The auxin-induced SAUR protein of flowering plants (Mesangiospermae) poses a problem of mixed chemistry. Its surface sets aromatic and aliphatic side chains beside charged residues and exposed loop backbone, so a binder has to cover the greasy parts without leaving the polar ones unpaired.

Target sequence: MAILRMIKKSSATRDIPKGHFAVYVGEMQKKRFMIPISFLSEPLFQDLLSQAEEEFGFDHPMGGVTIPCSEDLFIDVTSRLRK

Starting minibinder, 66 residues: SPLALALLYLFNPGAVSRAELRRLPRRAARFYERQARRLEREAPGSPEARRQIRNARRAIAIIRSQ

A model of the two together, with the target as the first chain:
């Protein structure tokens, strides 16, 4: 008896660890990052989300939250929050 | 940040009061609709996804009740 739970289970949402969510970051090339939900309460991260809100409002491209900052800036901000 | 608040309610609704949620702009309801549809499509059997879909539907009802 074959088990058919493999194949075509390619949902990006299922790849996300508990307590995390995915964001897409970049000015041209979008890269996917998984970040802790606790970052949503951090002022530095809220500044990035405010920029995303100014650009897209609540109408992000289909799929997920998109932050239109450079990848380098995003990594710098998030590295400061990981203490 | 209204977007941060909307995301926080989706994932951890206990962190956001009803009053805070009511201050979200009405267009946030469409954001929640898209998140619920994505979760239904991509992870229909997931208990975590079901909770997030319920949270989204609750938020829509609160936002649109004004």
């Amino acid at each position: 008896m074959a088990i058919l739970r493999m194949i075509k289970k390619s949902s990006a949402t299922r790849d996300i660890p508990k307590g995390h969510f995915a964001v897409y970051v970049g000015e041209m090339q979008k890269k996917r990052f998984m970040i802790p939900i606790s970052f949503l309460s951090e002022p530095l991260f809220q500044d990035l989300l405010s920029q995303a809100e100014e650009e897209f409002g609540f109408d992000h491209p289909m799929g997920g939250v998109t932050i239109p900052c450079s990848e380098d800036l995003f990594i710098d901000v998030t590295s400061r929050l990981r203490k | 940040s209204p977007l941060a608040l909307a995301l926080l309610y989706l994932f951890n609704p206990g962190a956001v009061s009803r009053a805070e949620l009511r201050r979200l702009p009405r267009r946030a309801a469409r954001f929640y609709e898209r998140q619920a549809r994505r979760l239904e499509r991509e992870a229909p059997g997931s208990p975590e996804a079901r909770r997030q879909i319920r949270n989204a539907r609750r938020a829509i009802a609160i936002i649109r009740s004004q």

All structures and binding effects described here come from a model, and none is an experimental observation.

At the start, the binder's first helix lies against target Phe21, Ile37, Leu40, Leu49 and Val65, while residues from its first and third helices gather around target Phe58. Each round mutates the baseline, the best binder so far.

## Round 1: L39V

L39V shortens binder Leu39, a third-helix residue with no lasting target contact. Predicted binding is weaker, and the baseline stands. The model cannot place the variant reliably. Contacts do not explain this, though valine's low helix propensity may contribute.

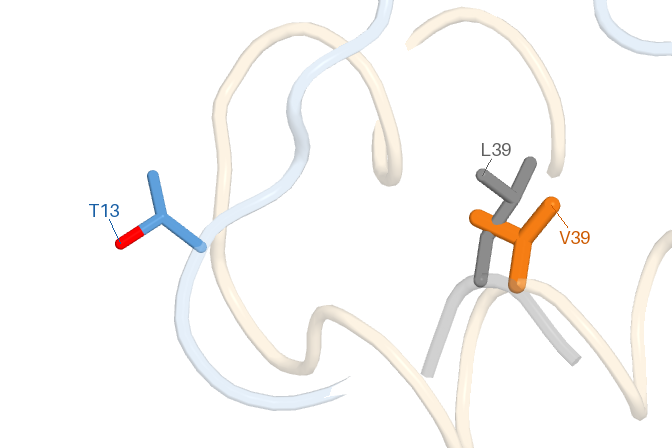
L39V near target Thr13, with the old side chain in gray, the new one in orange and the target in blue. Dashes in these pictures mark polar contacts in a single prediction; some don't hold up in repeat predictions, and the text doesn't count them.

## Round 2: A4V+R27M

Binder Ala4, in the first helix, touches target Gln46, and binder Arg27, in the third, leans on target Phe58. With A4V+R27M, the design is less likely to bind, by the model, and the pair is dropped. No dependable complex emerges. Valine may crowd a small space, but the lost arginine could also matter.

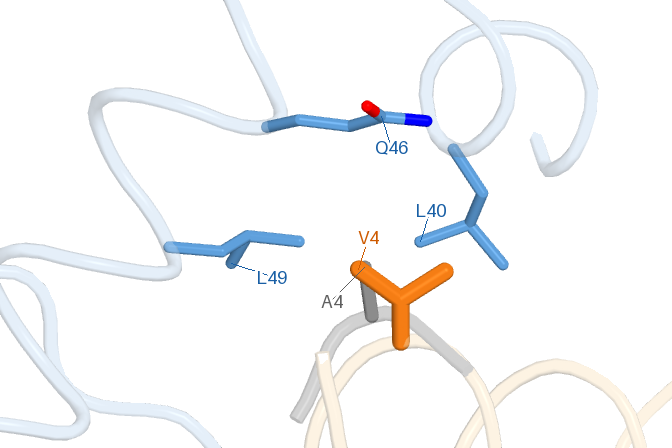
A4V with target Leu40, Gln46 and Leu49.

## Round 3: A4M+F31L+R34Y

This round replaces binder Ala4, beside target Gln46, and binder Phe31, against target Phe58. It also replaces binder Arg34, which hydrogen-bonds to the target's Phe58 backbone and forms a salt bridge with its Asp59. Predicted binding is much weaker, so nothing is kept. The binder's placement becomes uncertain, plausibly because an aromatic contact and a charge pair disappear together.

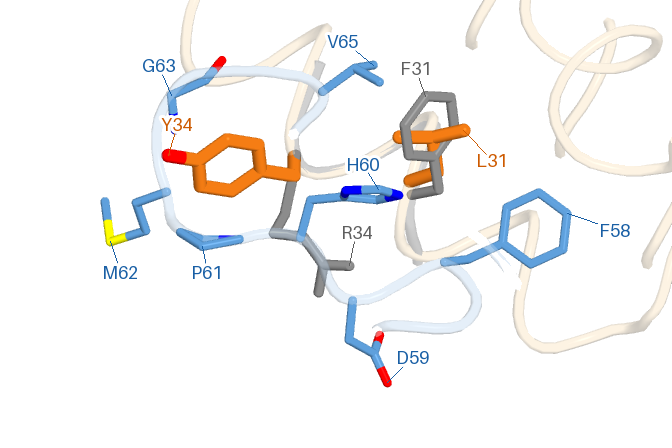
R34Y and F31L, laid onto the baseline pose, with target Phe58 through Gly63 and Val65.

## Round 4: P2N+Y9F

In the binder's first helix, Pro2 rests against target Glu53 and Phe58, while Tyr9 has no regular partner. The model rates P2N+Y9F more likely to bind, and it becomes the baseline. Binder Asn2 stays against target Phe58 and hydrogen-bonds through its backbone to target Glu53, and binder Ser1 now meets target Ser50. Unlike proline, asparagine has a backbone NH to donate, which may explain the gain, although Y9F is not tested separately.

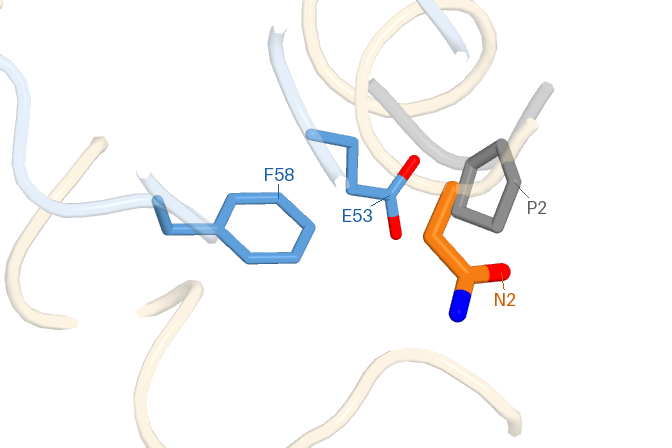
P2N with target Glu53 and Phe58.

## Round 5: Q35E

Binder Gln35, in the third helix, hydrogen-bonds to the backbone of target Gly63. Q35E gives stronger predicted binding and is carried forward. The glutamate only grazes that glycine, so direct contacts do not account for the improvement. A negative charge might help stabilize this arginine-rich helix.

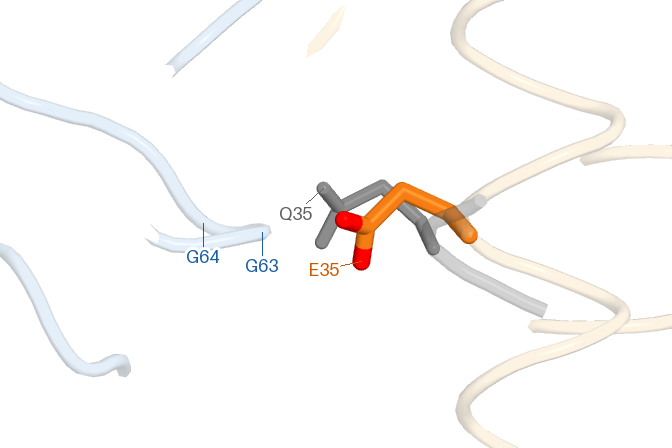
Q35E with target Gly63 and Gly64.

## Round 6: N2T+P25M

Binder Asn2 bonds through its backbone to target Glu53, and both it and the binder's loop residue Pro25 touch target Phe58. N2T+P25M is far less likely to bind, by the model, and is discarded. No clear binding arrangement is found. Branched threonine may disturb the start of the helix, or the loop may need proline's rigidity.

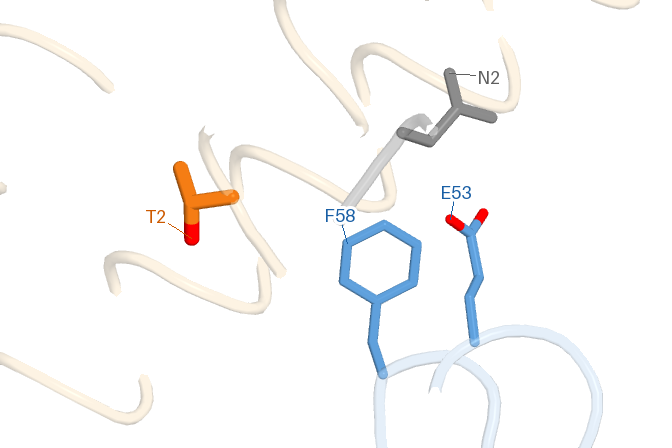
N2T, laid onto the baseline pose, with target Glu53 and Phe58.

## Round 7: L7I+E42R

Binder Leu7 sits among target Leu40, Leu49 and Val65, and binder Glu42, in the third helix, hydrogen-bonds to target Thr13. Predicted binding is much weaker with L7I+E42R, leaving the baseline in place.

The binder shifts, bringing its Ile7 against target Phe21 and Leu40 and its Arg42 close to target Arg32. Binder Asn2 and Phe11 gain contacts, while binder Ala4 leaves target Gln46. Repulsion between the arginines is a likely cost.

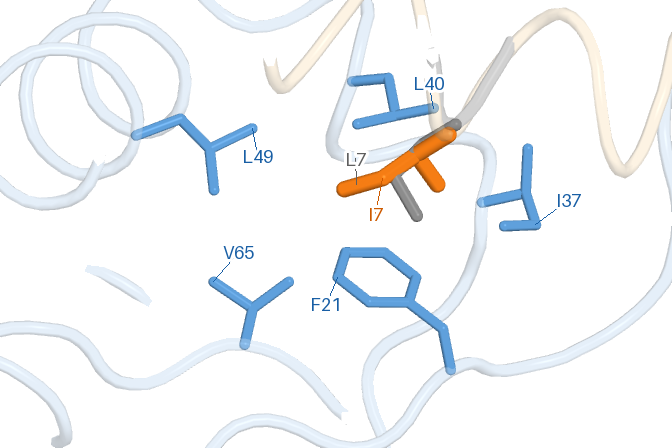
L7I, with the old binder laid onto the new pose, among target Phe21, Ile37, Leu40, Leu49 and Val65.

## Round 8: L7I

L7I alone reshapes the first-helix side chain that meets target Leu40, Leu49 and Val65. Predicted binding is about the same, and the mutation is not adopted.

In a shifted pose, binder Ile7 keeps those partners and adds target Phe21. The binder's Leu3, Leu5 and Phe11 also gain contacts, but its Ser1 and Ala4 lose theirs, so the changes may cancel. The comparison points to E42R as the main liability in round 7.

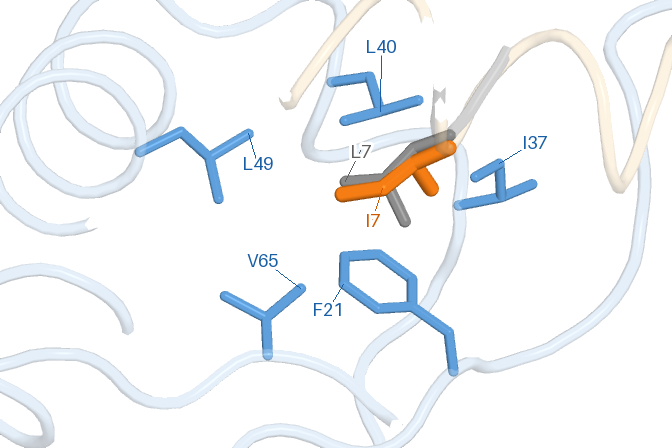
L7I near target Phe21, Ile37, Leu40, Leu49 and Val65, with the old binder laid onto the new pose.

## Round 9: A4N+Y32F+E42R

Binder Ala4 contacts target Gln46, binder Glu42 bonds to target Thr13, and binder Tyr32 makes no persistent contact. The model finds A4N+Y32F+E42R much less likely to bind, and it is set aside. Its docking is unresolved. Repulsion from target Arg32 may recur, and asparagine may suit the first helix less well than alanine.

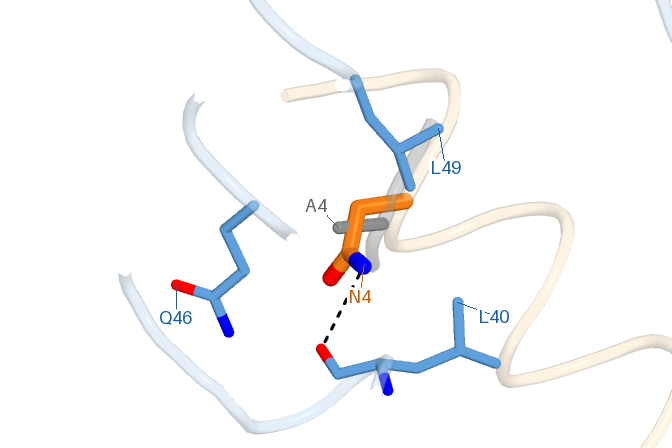
A4N with target Leu40, Gln46 and Leu49.

## Round 10: L3V+A4T

Binder Leu3 lies against target Glu53 and Phe58 and bonds to that glutamate through its backbone, while binder Ala4 meets target Gln46. L3V+A4T makes predicted binding far weaker and is rejected. The model offers no trustworthy pose. Adjacent beta-branched residues could loosen the helical turn that presents its backbone to target Glu53.

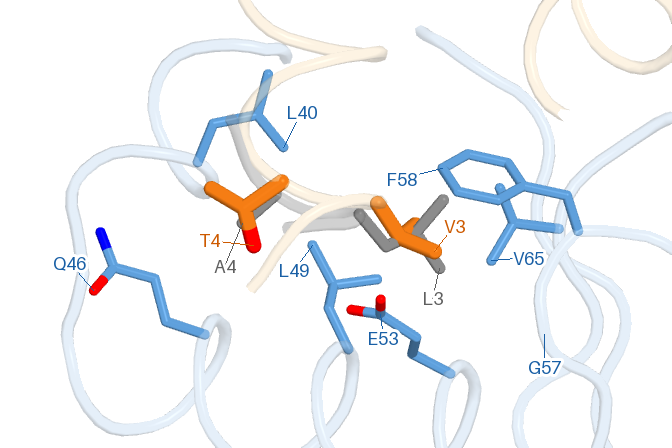
L3V and A4T with target residues including Gln46, Leu49, Glu53 and Phe58.

## Round 11: S1Y+A28E+E42S

Binder Ser1 touches target Ser50 and hydrogen-bonds to target Glu53. In the third helix, binder Ala28 abuts target Phe58, and binder Glu42 bonds to target Thr13. By the model, S1Y+A28E+E42S is far less likely to bind, so the baseline holds. There is no reliable structure to inspect. Placing a carboxylate against the target's aromatic ring may be costly, as may disturbing either hydrogen bond.

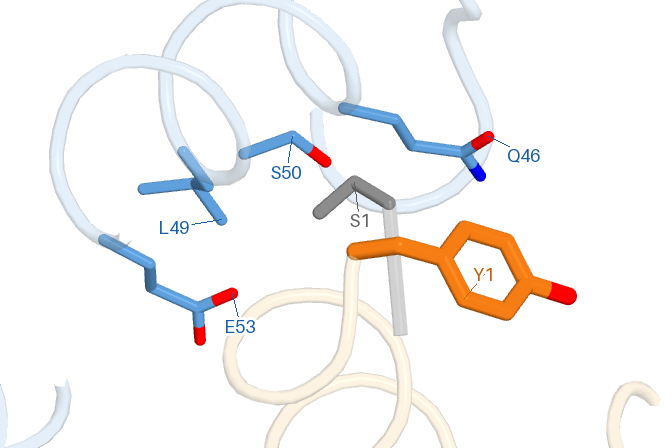
S1Y with target Gln46, Leu49, Ser50 and Glu53.

## Round 12: R27Y+R34K+E48H

Binder Arg27 flanks target Phe58, and binder Arg34 holds the target's Phe58 backbone and Asp59. Binder Glu48, in the fourth helix, brushes target Lys18 and Gly19. Much weaker predicted binding follows R27Y+R34K+E48H, and none of it is retained. The complex is poorly defined. Lysine may fail to reproduce arginine's hydrogen bonds, and histidine gives up a possible attraction to target Lys18.

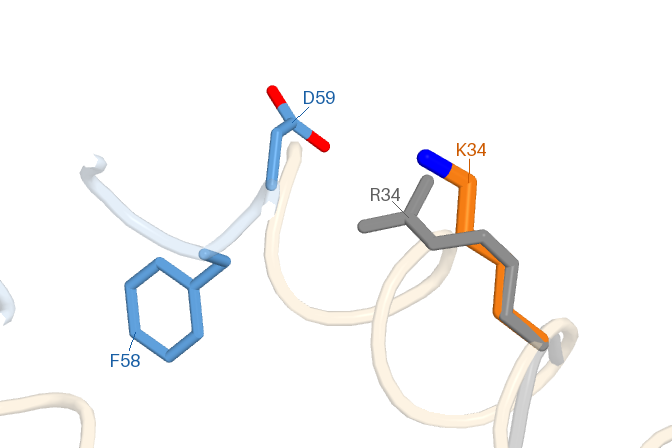
R34K, laid onto the baseline pose, with target Phe58 and Asp59.

## Round 13: L8R+R38S

Binder Leu8 covers target Leu40, and binder Arg38 hydrogen-bonds to target Thr13. L8R+R38S is less likely to bind, by the model, and is not kept.

Binder Arg8 still reaches target Leu40, but binder Ser38 has no stable partner. The binder also loses its Ala4 contact with target Gln46 and its Glu42 bond to target Thr13. Charge beside a hydrophobic patch, the lost bonds, or both could be responsible.

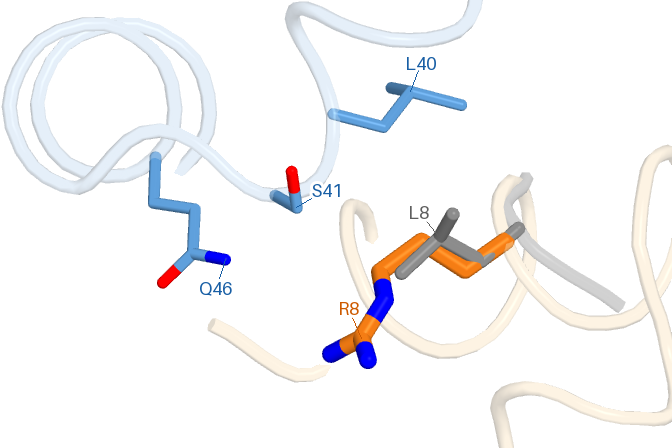
L8R with target Leu40, Ser41 and Gln46.

## Round 14: R34N+R38A+Q52R

Binder Arg34 engages the target's Phe58 backbone and Asp59, binder Arg38 bonds to target Thr13, and binder Gln52, in the fourth helix, has no consistent contact. Predicted binding is stronger with R34N+R38A+Q52R, which becomes the baseline.

The pose moves. Binder Asn34 hydrogen-bonds to the target's Asp59 and His60 backbone and nestles against its His60 and Pro61. Binder Ala38 skims target Met62 and Gly63. Binder Arg52 lies along target Ile16 and bonds to the backbone of target Pro17 and His20. The first helix gains contacts with target Phe21 and His60, loses those made by its Ala4 and Leu8, and trades its Ser1 bond to target Glu53 for another from its Asn2.

Shorter side chains may let the third helix settle against one target loop while arginine anchors another, but no mutation can be credited individually.

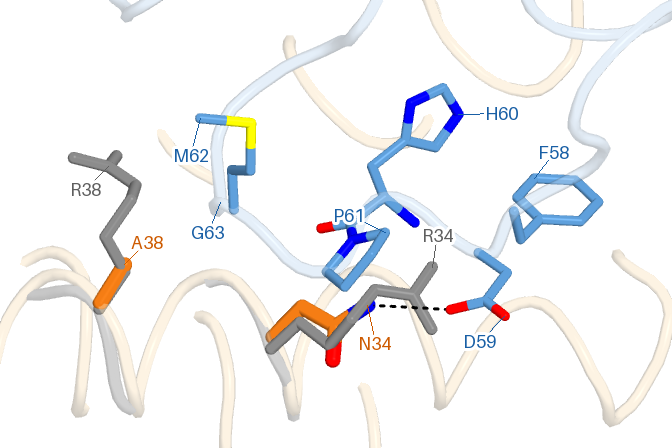
R34N and R38A along target Phe58 through Gly63, with the old binder laid onto the new pose.

## Round 15: S1N+R30Y+E42K

Binder Ser1 now lightly touches target Leu49, Ser50 and Glu53. Binder Arg30 rests on target Asp59, and binder Glu42 forms a salt bridge with target Arg32. S1N+R30Y+E42K is much less likely to bind, by the model, and is dropped. The variant has no convincing placement. Lysine could turn the salt bridge into a repulsion, and tyrosine removes a positive charge beside target Asp59.

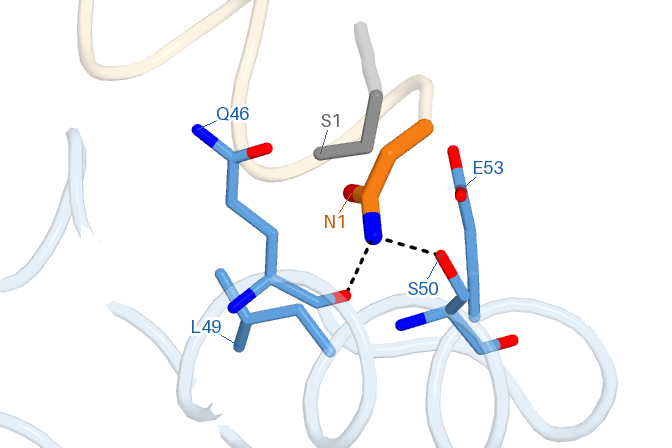
S1N with target Gln46, Leu49, Ser50 and Glu53.

## Round 16: L7I

L7I is applied to a baseline whose Leu7 contacts target Phe21, Leu40, Leu49 and Val65. Predicted binding is stronger, and the mutation is kept. Isoleucine has the same partners, so contacts alone do not explain the gain. Since it is neutral in round 8, its shape may fit better in the pose adopted in round 14.

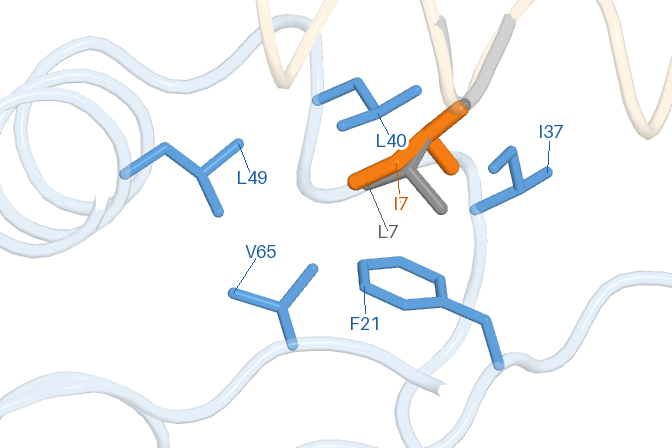
L7I with target Phe21, Ile37, Leu40, Leu49 and Val65.

## The resulting design

The best design comes from round 16 and carries P2N+L7I+Y9F+R34N+Q35E+R38A+Q52R. Its predicted binding is far stronger than the starting design's, and the model is confident in its interface.

Final sequence: SNLALAILFLFNPGAVSRAELRRLPRRAARFYENEARALEREAPGSPEARRRIRNARRAIAIIRSQ

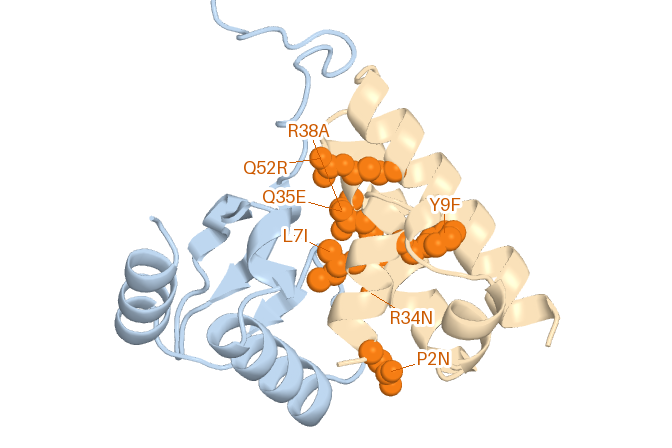
The whole final complex, with the target in pale blue, the binder in pale orange and side chains that differ from the start as orange spheres.

## What this target wants

The predictions favor a hydrophobic first helix, with binder Ile7, Leu8 and Phe11 covering the patch around target Phe21 and Leu40. Binder Asn2 and Leu3 offer backbone hydrogen bonds to target Glu53 and join binder Pro25, Ala28 and Phe31 around target Phe58.

Around this core, the favored design matches polar groups. A compact asparagine at binder position 34 meets target His60, and a long arginine at binder position 52 reaches the backbone of target Pro17 and His20. Binder Glu35 bonds to the backbone of target Gly64, and binder Glu42 pairs with target Arg32.

The predictions argue most clearly against positive charge at binder position 42. Variants that enlarge binder Ala4, or put charge at binder position 8 or 28, also fare poorly, though always alongside other mutations. Conservative swaps within the hydrophobic patch are worth retesting after the pose changes.